Designing a minibinder against dephospho-CoA kinase from Planctomycetota

Target sequence: MATSKPLVIGVLGGIASGKSYVSQRFAEQGAVVLDADRAGHQTLAEPTIQNILRRRWGDRVFNDDGTVDRKAVAAIVFAPQGADELTFLEQTTHPRIGERLQQQIDQLADQANGEAPAALVLDAPVMLKAGWDRLCDYLVFVDAPPNVRLARALQRGWTAEEFSRRELTQESTGTKRERADYVIDNGGSEQHTQQQVIDFWRRHVAPSPSPHQP

Starting binder sequence: MSDDREDIYDRFENAFEEYVEELRRSGASEEEIERLRSRFRSGFSPWFADPDSISVSEFISFFKP

This is the structural model for those sequences.
Amino acid sequence: MATSKPLVIGVLGGIASGKSYVSQRFAEQGAVVLDADRAGHQTLAEPTIQNILRRRWGDRVFNDDGTVDRKAVAAIVFAPQGADELTFLEQTTHPRIGERLQQQIDQLADQANGEAPAALVLDAPVMLKAGWDRLCDYLVFVDAPPNVRLARALQRGWTAEEFSRRELTQESTGTKRERADYVIDNGGSEQHTQQQVIDFWRRHVAPSPSPHQP
Amino acid sequence: MSDDREDIYDRFENAFEEYVEELRRSGASEEEIERLRSRFRSGFSPWFADPDSISVSEFISFFKP
């Protein structure tokens, strides 16, 4: 009997909203958390990708052991005149990272003995820019009230001015919330957050096989 | 991602926005700023997501002339 494909949940959130905390709550339900950072590092290790980078920038962006020197790449692409170089890097790597993420999804879906997870979680900083939201079945925005997010930021050593400056850039947070299919309130108790994850899970990931008609 | 990793990403973004405000005061156009923001957002792609190898101040310095 064929197993159903895992539901892919993309996680978005604003400053100090607690995306990692929510992702862990999904993992406690049985989700596997995909790691786009690891997929990116693996992409930079591919000989084909490395050959493309070497042709563009030469040996100066490689360490003595042949790995990519990420600081050297950063110095090129983030320089004031580096916009074309950043575009080149993105066009070279983002599609391949997306392919690796899809391959991870497919491999997890194909696990033997019905061991495939019911859901996967994708949490990536550039998800919308890179178009990896297209890998997701649902996008979840992790929200918390500004006073809660401020308190969390202060505990981590931010000043109130740093938080206020970021809070005023509503377009970034607003864009993420607007793209989401579902909102999890992470501004209250841990039990409240966990219950919302459980409720999402029951509705969308592992709905009961109708003890009555659907 | 852990809460510590999420906080590090947020600190990079906040430091970048401080630099953006400095540039605006120095006369940068909004188009120049948006191009810079696009470059910054790519900087937190998976291959820059190891903050232990690039400090916040070192990362921001890459954007300066």

All structures and binding effects described here come from computation, and none from measurement.

Problem 1. In the starting binder, D10 packs against the target's I15 and W158, A49 has no steady partner, and E58 forms a salt bridge with the target's K71. What do D10→N, A49→R and E58→Q do together?

Solution. The predicted effect is negative, so the starting design remains the current lead. No reliable binding geometry emerges. Removing two acids and adding an arginine may suit the target's basic residues poorly, but no single substitution can be blamed.

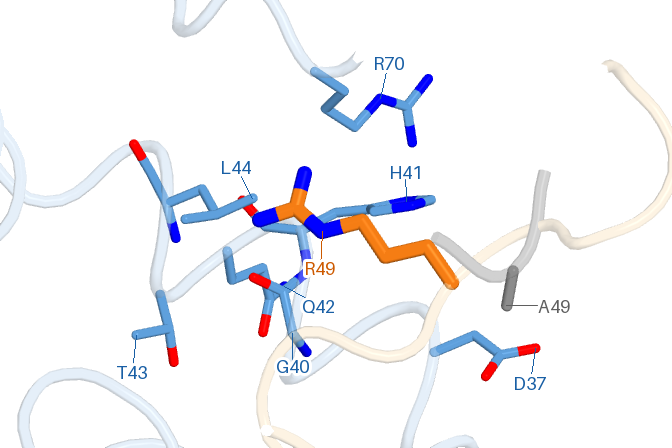
A49→R laid onto the earlier pose near the target's D37, L44 and R70, with the old side chain gray, the new one orange and target residues blue. Each close-up shows one of several predicted models, with close polar atoms joined by dashes; the text goes by what most predictions agree on, which may be fewer bonds.

Problem 2. The binder's E18, in helix 1, rests against the target's R165 and near the like-charged E162. How does E18→W fare?

Solution. It has a negative predicted effect and is dropped. The placement is too uncertain to read contacts from, though a bulky ring plausibly fits badly among these charged side chains.

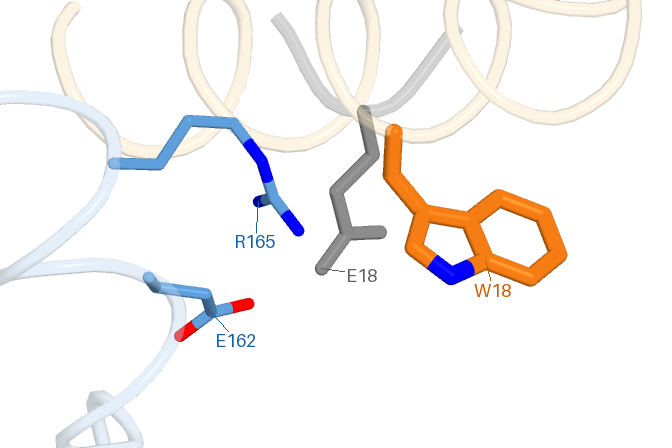
E18→W with the target's E162 and R165.

Problem 3. In binder helix 2, R39 hydrogen-bonds to the backbone of the target's F78 and A79. What follows from R39→Y?

Solution. The effect is predicted to be negative, and R39 stays. The complex has no dependable model. Tyrosine probably cannot stand in for arginine, whose flexible side chain can donate several hydrogen bonds to backbone carbonyls.

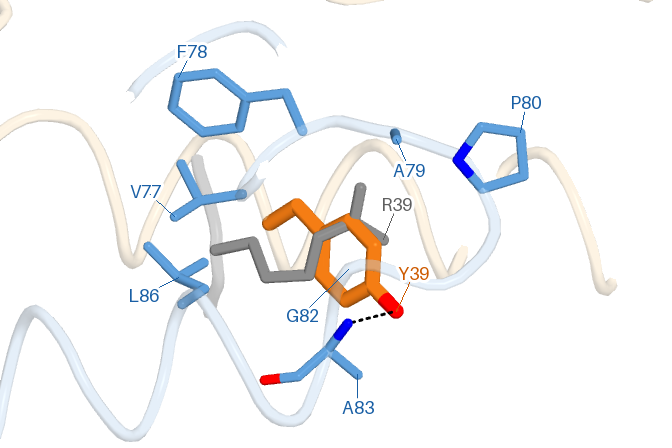
R39→Y with the target's V77 to P80, G82, A83 and L86.

Problem 4. Besides the bonds made by R39 and E58, the binder uses loop residue F48 to pack against the target's A74 and F78. What about R39→T, F48→W and E58→S?

Solution. The current lead is kept, as the predicted effect is negative. How this design sits is unresolved. Threonine and serine are probably too short to preserve the old bonds, and the tryptophan's share is unknown.

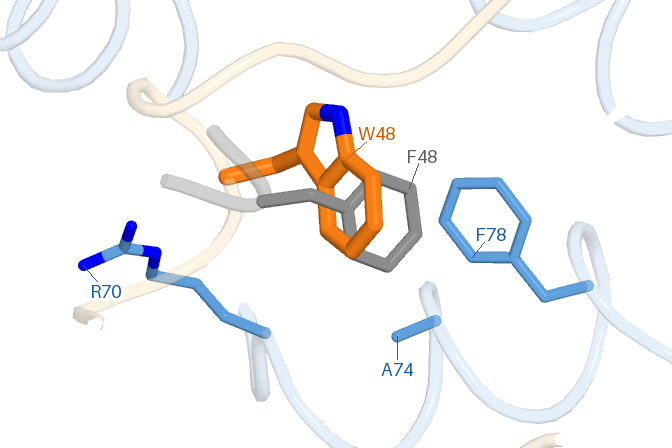
F48→W with the target's R70, A74 and F78.

Problem 5. The binder's S2 hydrogen-bonds through its backbone to the target's S20, E13 pairs with the target's R166, and F59 touches the target's F78. How do S2→L, E13→I and F59→Q perform?

Solution. Their predicted effect is negative, and none is retained. Without a trustworthy pose, one can only suspect the loss of a salt bridge and an aromatic contact.

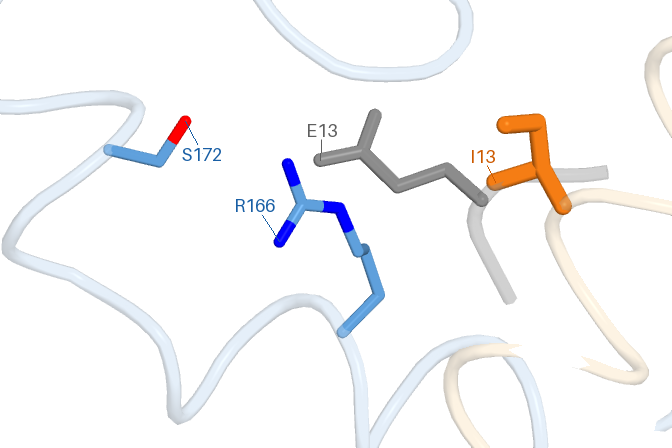
E13→I laid onto the earlier pose, with the target's R166 and S172.

Problem 6. W47, in binder helix 2, lies against the target's G40, L44, R70 and L89, and its backbone hydrogen-bonds to R70. What does W47→L do?

Solution. The predicted effect is strongly positive, and this design becomes the current lead. L47 packs among the target's L44, L89, T93 and I97, a largely nonpolar pocket that leucine seems to enter more easily than tryptophan. Elsewhere, the binder's D10 gains a salt bridge to the target's R166 and F48 reaches the target's V77, while Y9 and P46 let go of the target's D37.

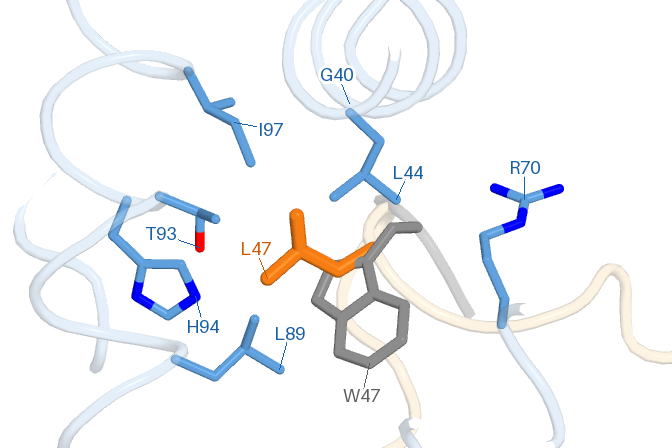
W47→L with the target's L44, R70, L89, T93 and I97.

Problem 7. The binder's D10 now touches the target's I15 and W158 and pairs with R156 and R166, while the binder's E18 remains near the target's E162. What comes of D10→F with E18→D?

Solution. A positive predicted effect makes this the current lead. F10 packs on the target's W158 and E162, and D18 forms a salt bridge with the target's R165. Aromatic packing may compensate for the lost charge pairs, and the shorter acid may be better placed, but their contributions cannot be separated.

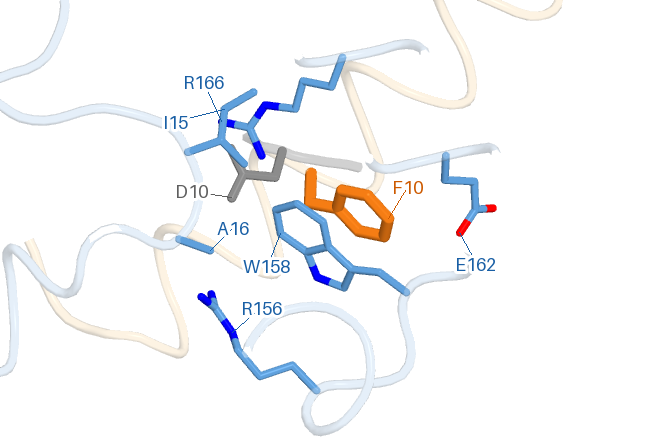
D10→F with the target's I15, R156, W158, E162 and R166.

Problem 8. The binder's S45 grazes the target's H94, P125 and V126, D50 pairs with the target's R70, and F63 meets the target's F78. What happens with S45→L, D50→T and F63→N?

Solution. The predicted effect is strongly negative, and the design is discarded. It finds no convincing position on the target. Crowding at position 45, the missing salt bridge or the missing ring could each contribute.

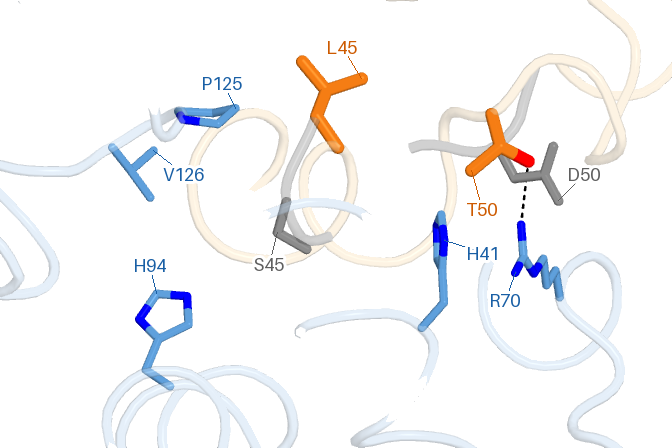
D50→T and S45→L with the target's R70, H94, P125 and V126.

Problem 9. N14, in binder helix 1, packs against the target's E162 and has a backbone hydrogen bond with R165. What is the effect of N14→D?

Solution. The prediction is negative, so N14 stays. D14 sits near the target's E162 and gains no salt bridge in this pose, suggesting uncompensated repulsion.

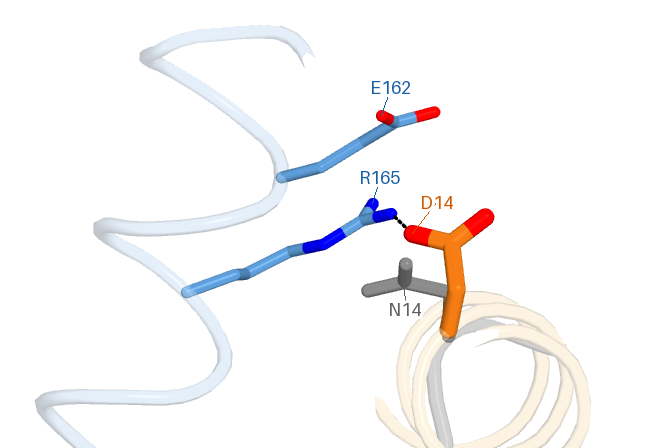
N14→D with the target's E162 and R165.

Problem 10. P46, in binder helix 2, touches the target's A36 and W132. How does P46→F compare with the current lead?

Solution. The predicted effect is neutral, and the current lead stands. F46 takes over the pocket formed by the target's L44, L89, T93 and I97, and its backbone bonds to R70. The binder's L47 shifts to the target's V73, A74 and F78, while Y9 and S42 lose packing. Gains and losses appear to cancel.

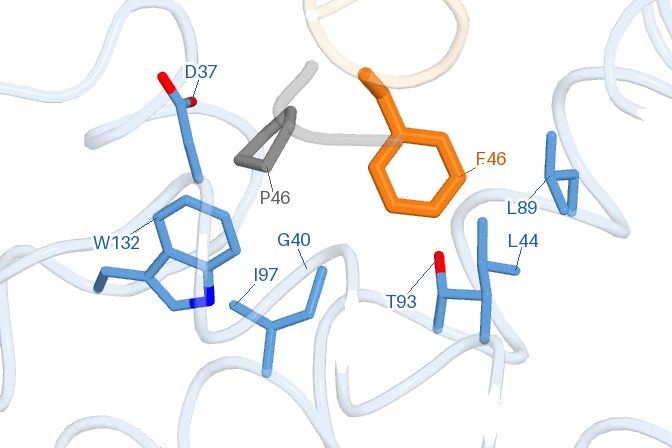
P46→F with the target's G40, L44, L89, T93, I97 and W132.

Problem 11. The binder's N14 contacts the target's E162 and R165, and K64, near the binder's end, only brushes the target's P80. What do N14→D and K64→R give?

Solution. Together they have a negative predicted effect and are set aside. D14 pairs with the target's R165 but remains close to E162, and R64 adds little. The binder's D3 and L47 lose contacts with the target's R156 and G40, respectively, which may offset the new salt bridge.

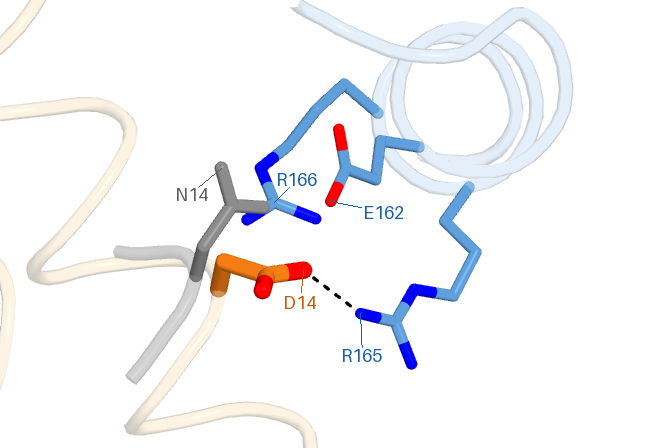
N14→D with the target's E162, R165 and R166.

Problem 12. The binder's loop residue A49 makes only glancing contact with the target's D37. How does A49→P fare?

Solution. The predicted effect is negative, leaving the current lead in place. P49 has no steady partner. The binder's F48 and D50 gain packing on the target's R70, but N14, R39 and S42 lose contacts with the target's R165, L86 and E90, respectively. Proline restricts the backbone and may hold this loop in a less suitable shape.

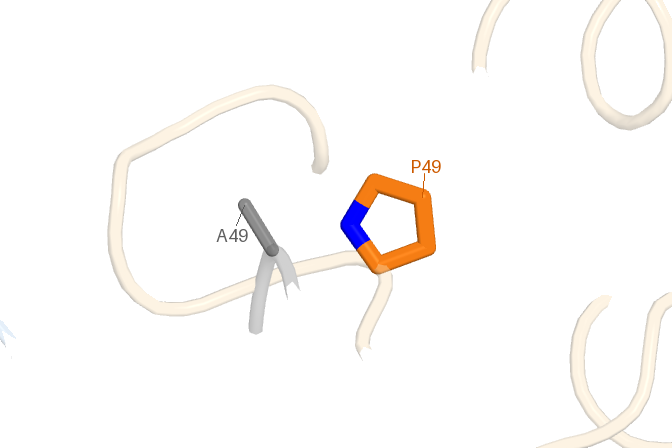
A49→P, with the old binder laid onto the new pose and no target residue close enough to draw.

Problem 13. The binder's K64 lies at the fringe of the interface, by the target's P80. What does K64→R do alone?

Solution. Its predicted effect is negative, and lysine is kept. R64 likewise skims the target's P80, while the binder's N14 loses its bond to the target's R165 and L47 leaves the target's G40. The local contacts do not explain this result.

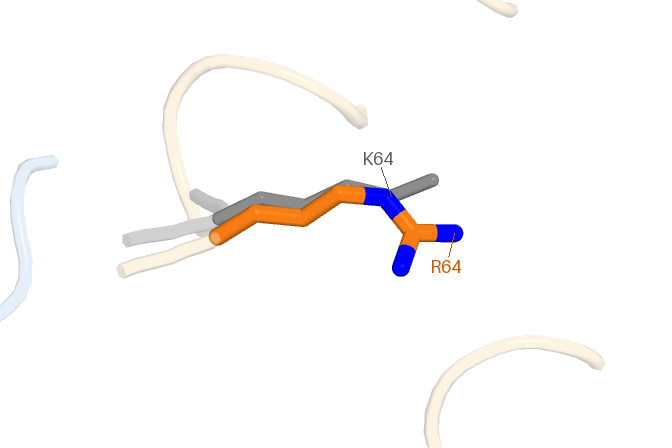
K64→R, with no target residue close enough to draw.

Problem 14. The binder's E6 pairs with the target's R156 and bonds to the backbone of A16, while F10 packs on the target's W158 and E162. What follows from E6→D and F10→D?

Solution. The pair is rejected on a negative predicted effect. D6 bonds to the target's S20 instead, and D10 touches the target's I15 and W158 and pairs with R166. These contacts apparently do not replace the ring and the longer acid's reach to R156, though either loss could dominate.

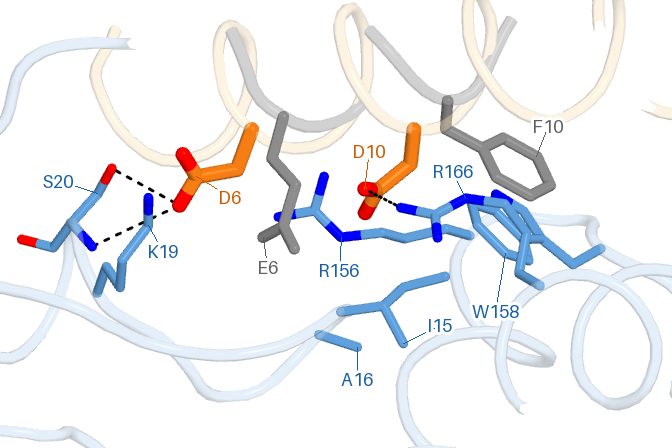
F10→D and E6→D with the target's I15, S20, R156, W158 and R166.

Problem 15. In the current lead, N14 contacts the target's E162 and R165, P46 touches the target's A36 and W132, and A49 grazes the target's D37. What happens when N14→D, P46→F and A49→P are combined?

Solution. The predicted effect is strongly positive, and all three enter the current lead. F46 packs among the target's G40, L44, L89, T93 and I97, and P49 rests on the target's D37 and R70. D14 is still near the target's E162 but now pairs with R166. The binder's E13 trades packing on that arginine for hydrogen bonds to the target's T169 and Q170.

No substitution here helps alone, so they appear to cooperate. Perhaps proline shapes the loop to suit F46 in the pocket, and the adjusted pose offers D14 a partner.

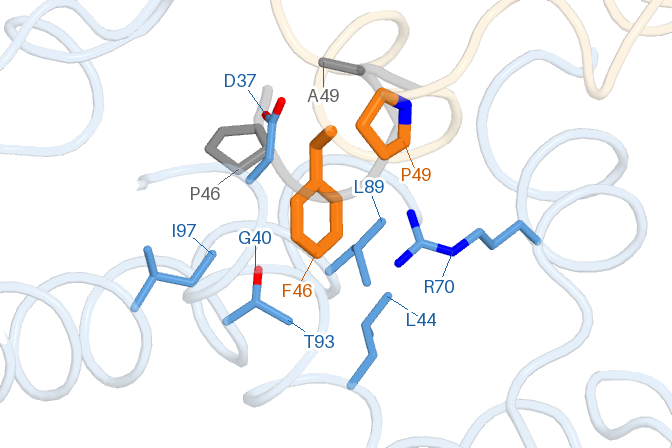
P46→F and A49→P with the target's D37, L44, R70, L89, T93 and I97.

Problem 16. The binder's F10 now contacts the target's I15, W158, R166 and Q170. F46 fills the pocket, and L47 lies on the target's V73, A74 and F78. How do F10→Y, F46→N and L47→M perform?

Solution. A strongly negative predicted effect rules them out. Y10 keeps only the target's I15 and W158, while M47 retains leucine's partners and adds packing on R70 and L89. N46 leaves the pocket to hydrogen-bond with the target's E90 and H94. Losing that nonpolar anchor is a likely cost, though it is not tested alone.

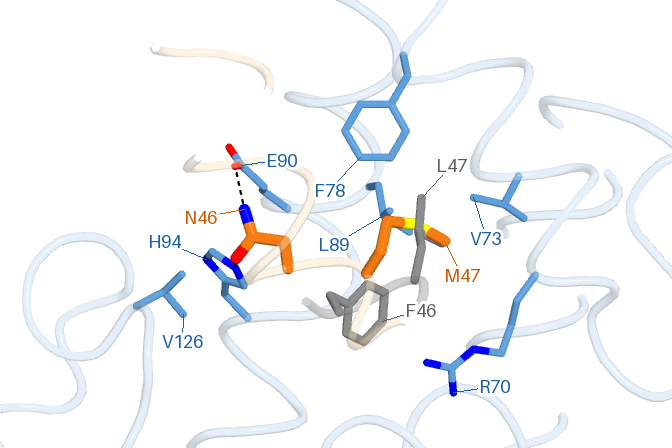
L47→M and F46→N with the target's R70, V73, F78, L89, E90 and H94.

Problem 17. The binder's E6 pairs with the target's R156, and F46 occupies the pocket. R39 bonds to the backbone of the target's V77 and A79 and packs on G82, A83 and L86. What do E6→D, R39→K and F46→L give?

Solution. The effect is predicted to be strongly negative, and the current lead is unchanged. K39 preserves the bonds to the target's backbone, but D6 hardly reaches R156, and L46 packs only on the target's L89. The binder's D3 and D7 also lose bonds to the target's R156 and W158. The shorter side chains at 6 and 46 may both be responsible.

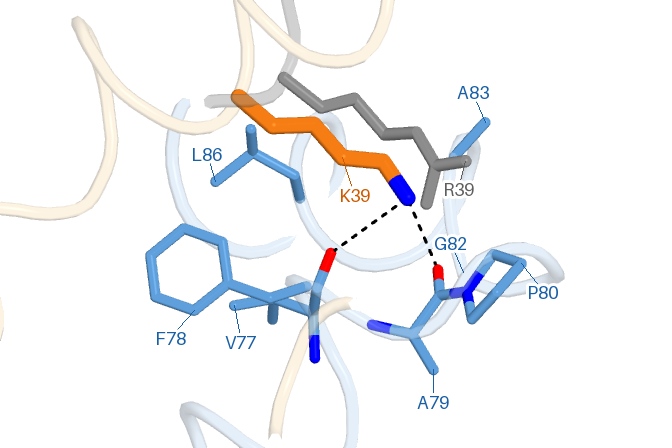
R39→K with the target's V77 to P80, G82, A83 and L86.

The best design overall comes from Problem 15 and carries D10→F, N14→D, E18→D, P46→F, W47→L and A49→P. It is predicted to bind far better than the starting binder, with a confidently modelled interface.

Final binder sequence: MSDDREDIYFRFEDAFEDYVEELRRSGASEEEIERLRSRFRSGFSFLFPDPDSISVSEFISFFKP

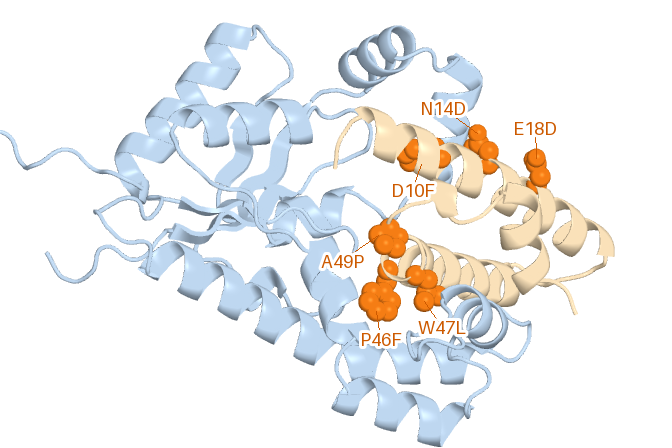
The whole final complex, with the target pale blue, the binder pale orange and side chains that differ from the start as orange spheres.

Against this target, the predictions favor a nonpolar anchor in the pocket lined by L44, L89, T93 and I97. Leucine at binder position 47 can supply it, but the best arrangement puts F46 there, with L47 alongside and P49 in the loop. The binder's F48, F59, F62 and F63 cover the target's neighboring surface from R70 to F78, while R39 donates hydrogen bonds to the target's backbone and E58 pairs with the target's K71.

Along binder helix 1, the predictions favor phenylalanine at 10, against the target's W158, surrounded by acids: E6 and D7 for the target's R156, D14 for R166 and D18 for R165. D14 and P49 are favored only in combination with each other and F46.

The predictions disfavor tryptophan at binder positions 18 and 47, tyrosine at 39 and arginine at 64. Replacing F46 with a smaller or polar residue, shortening E6, or removing the acids at 13, 50 or 58 also looks unfavorable, though each is seen only alongside other substitutions.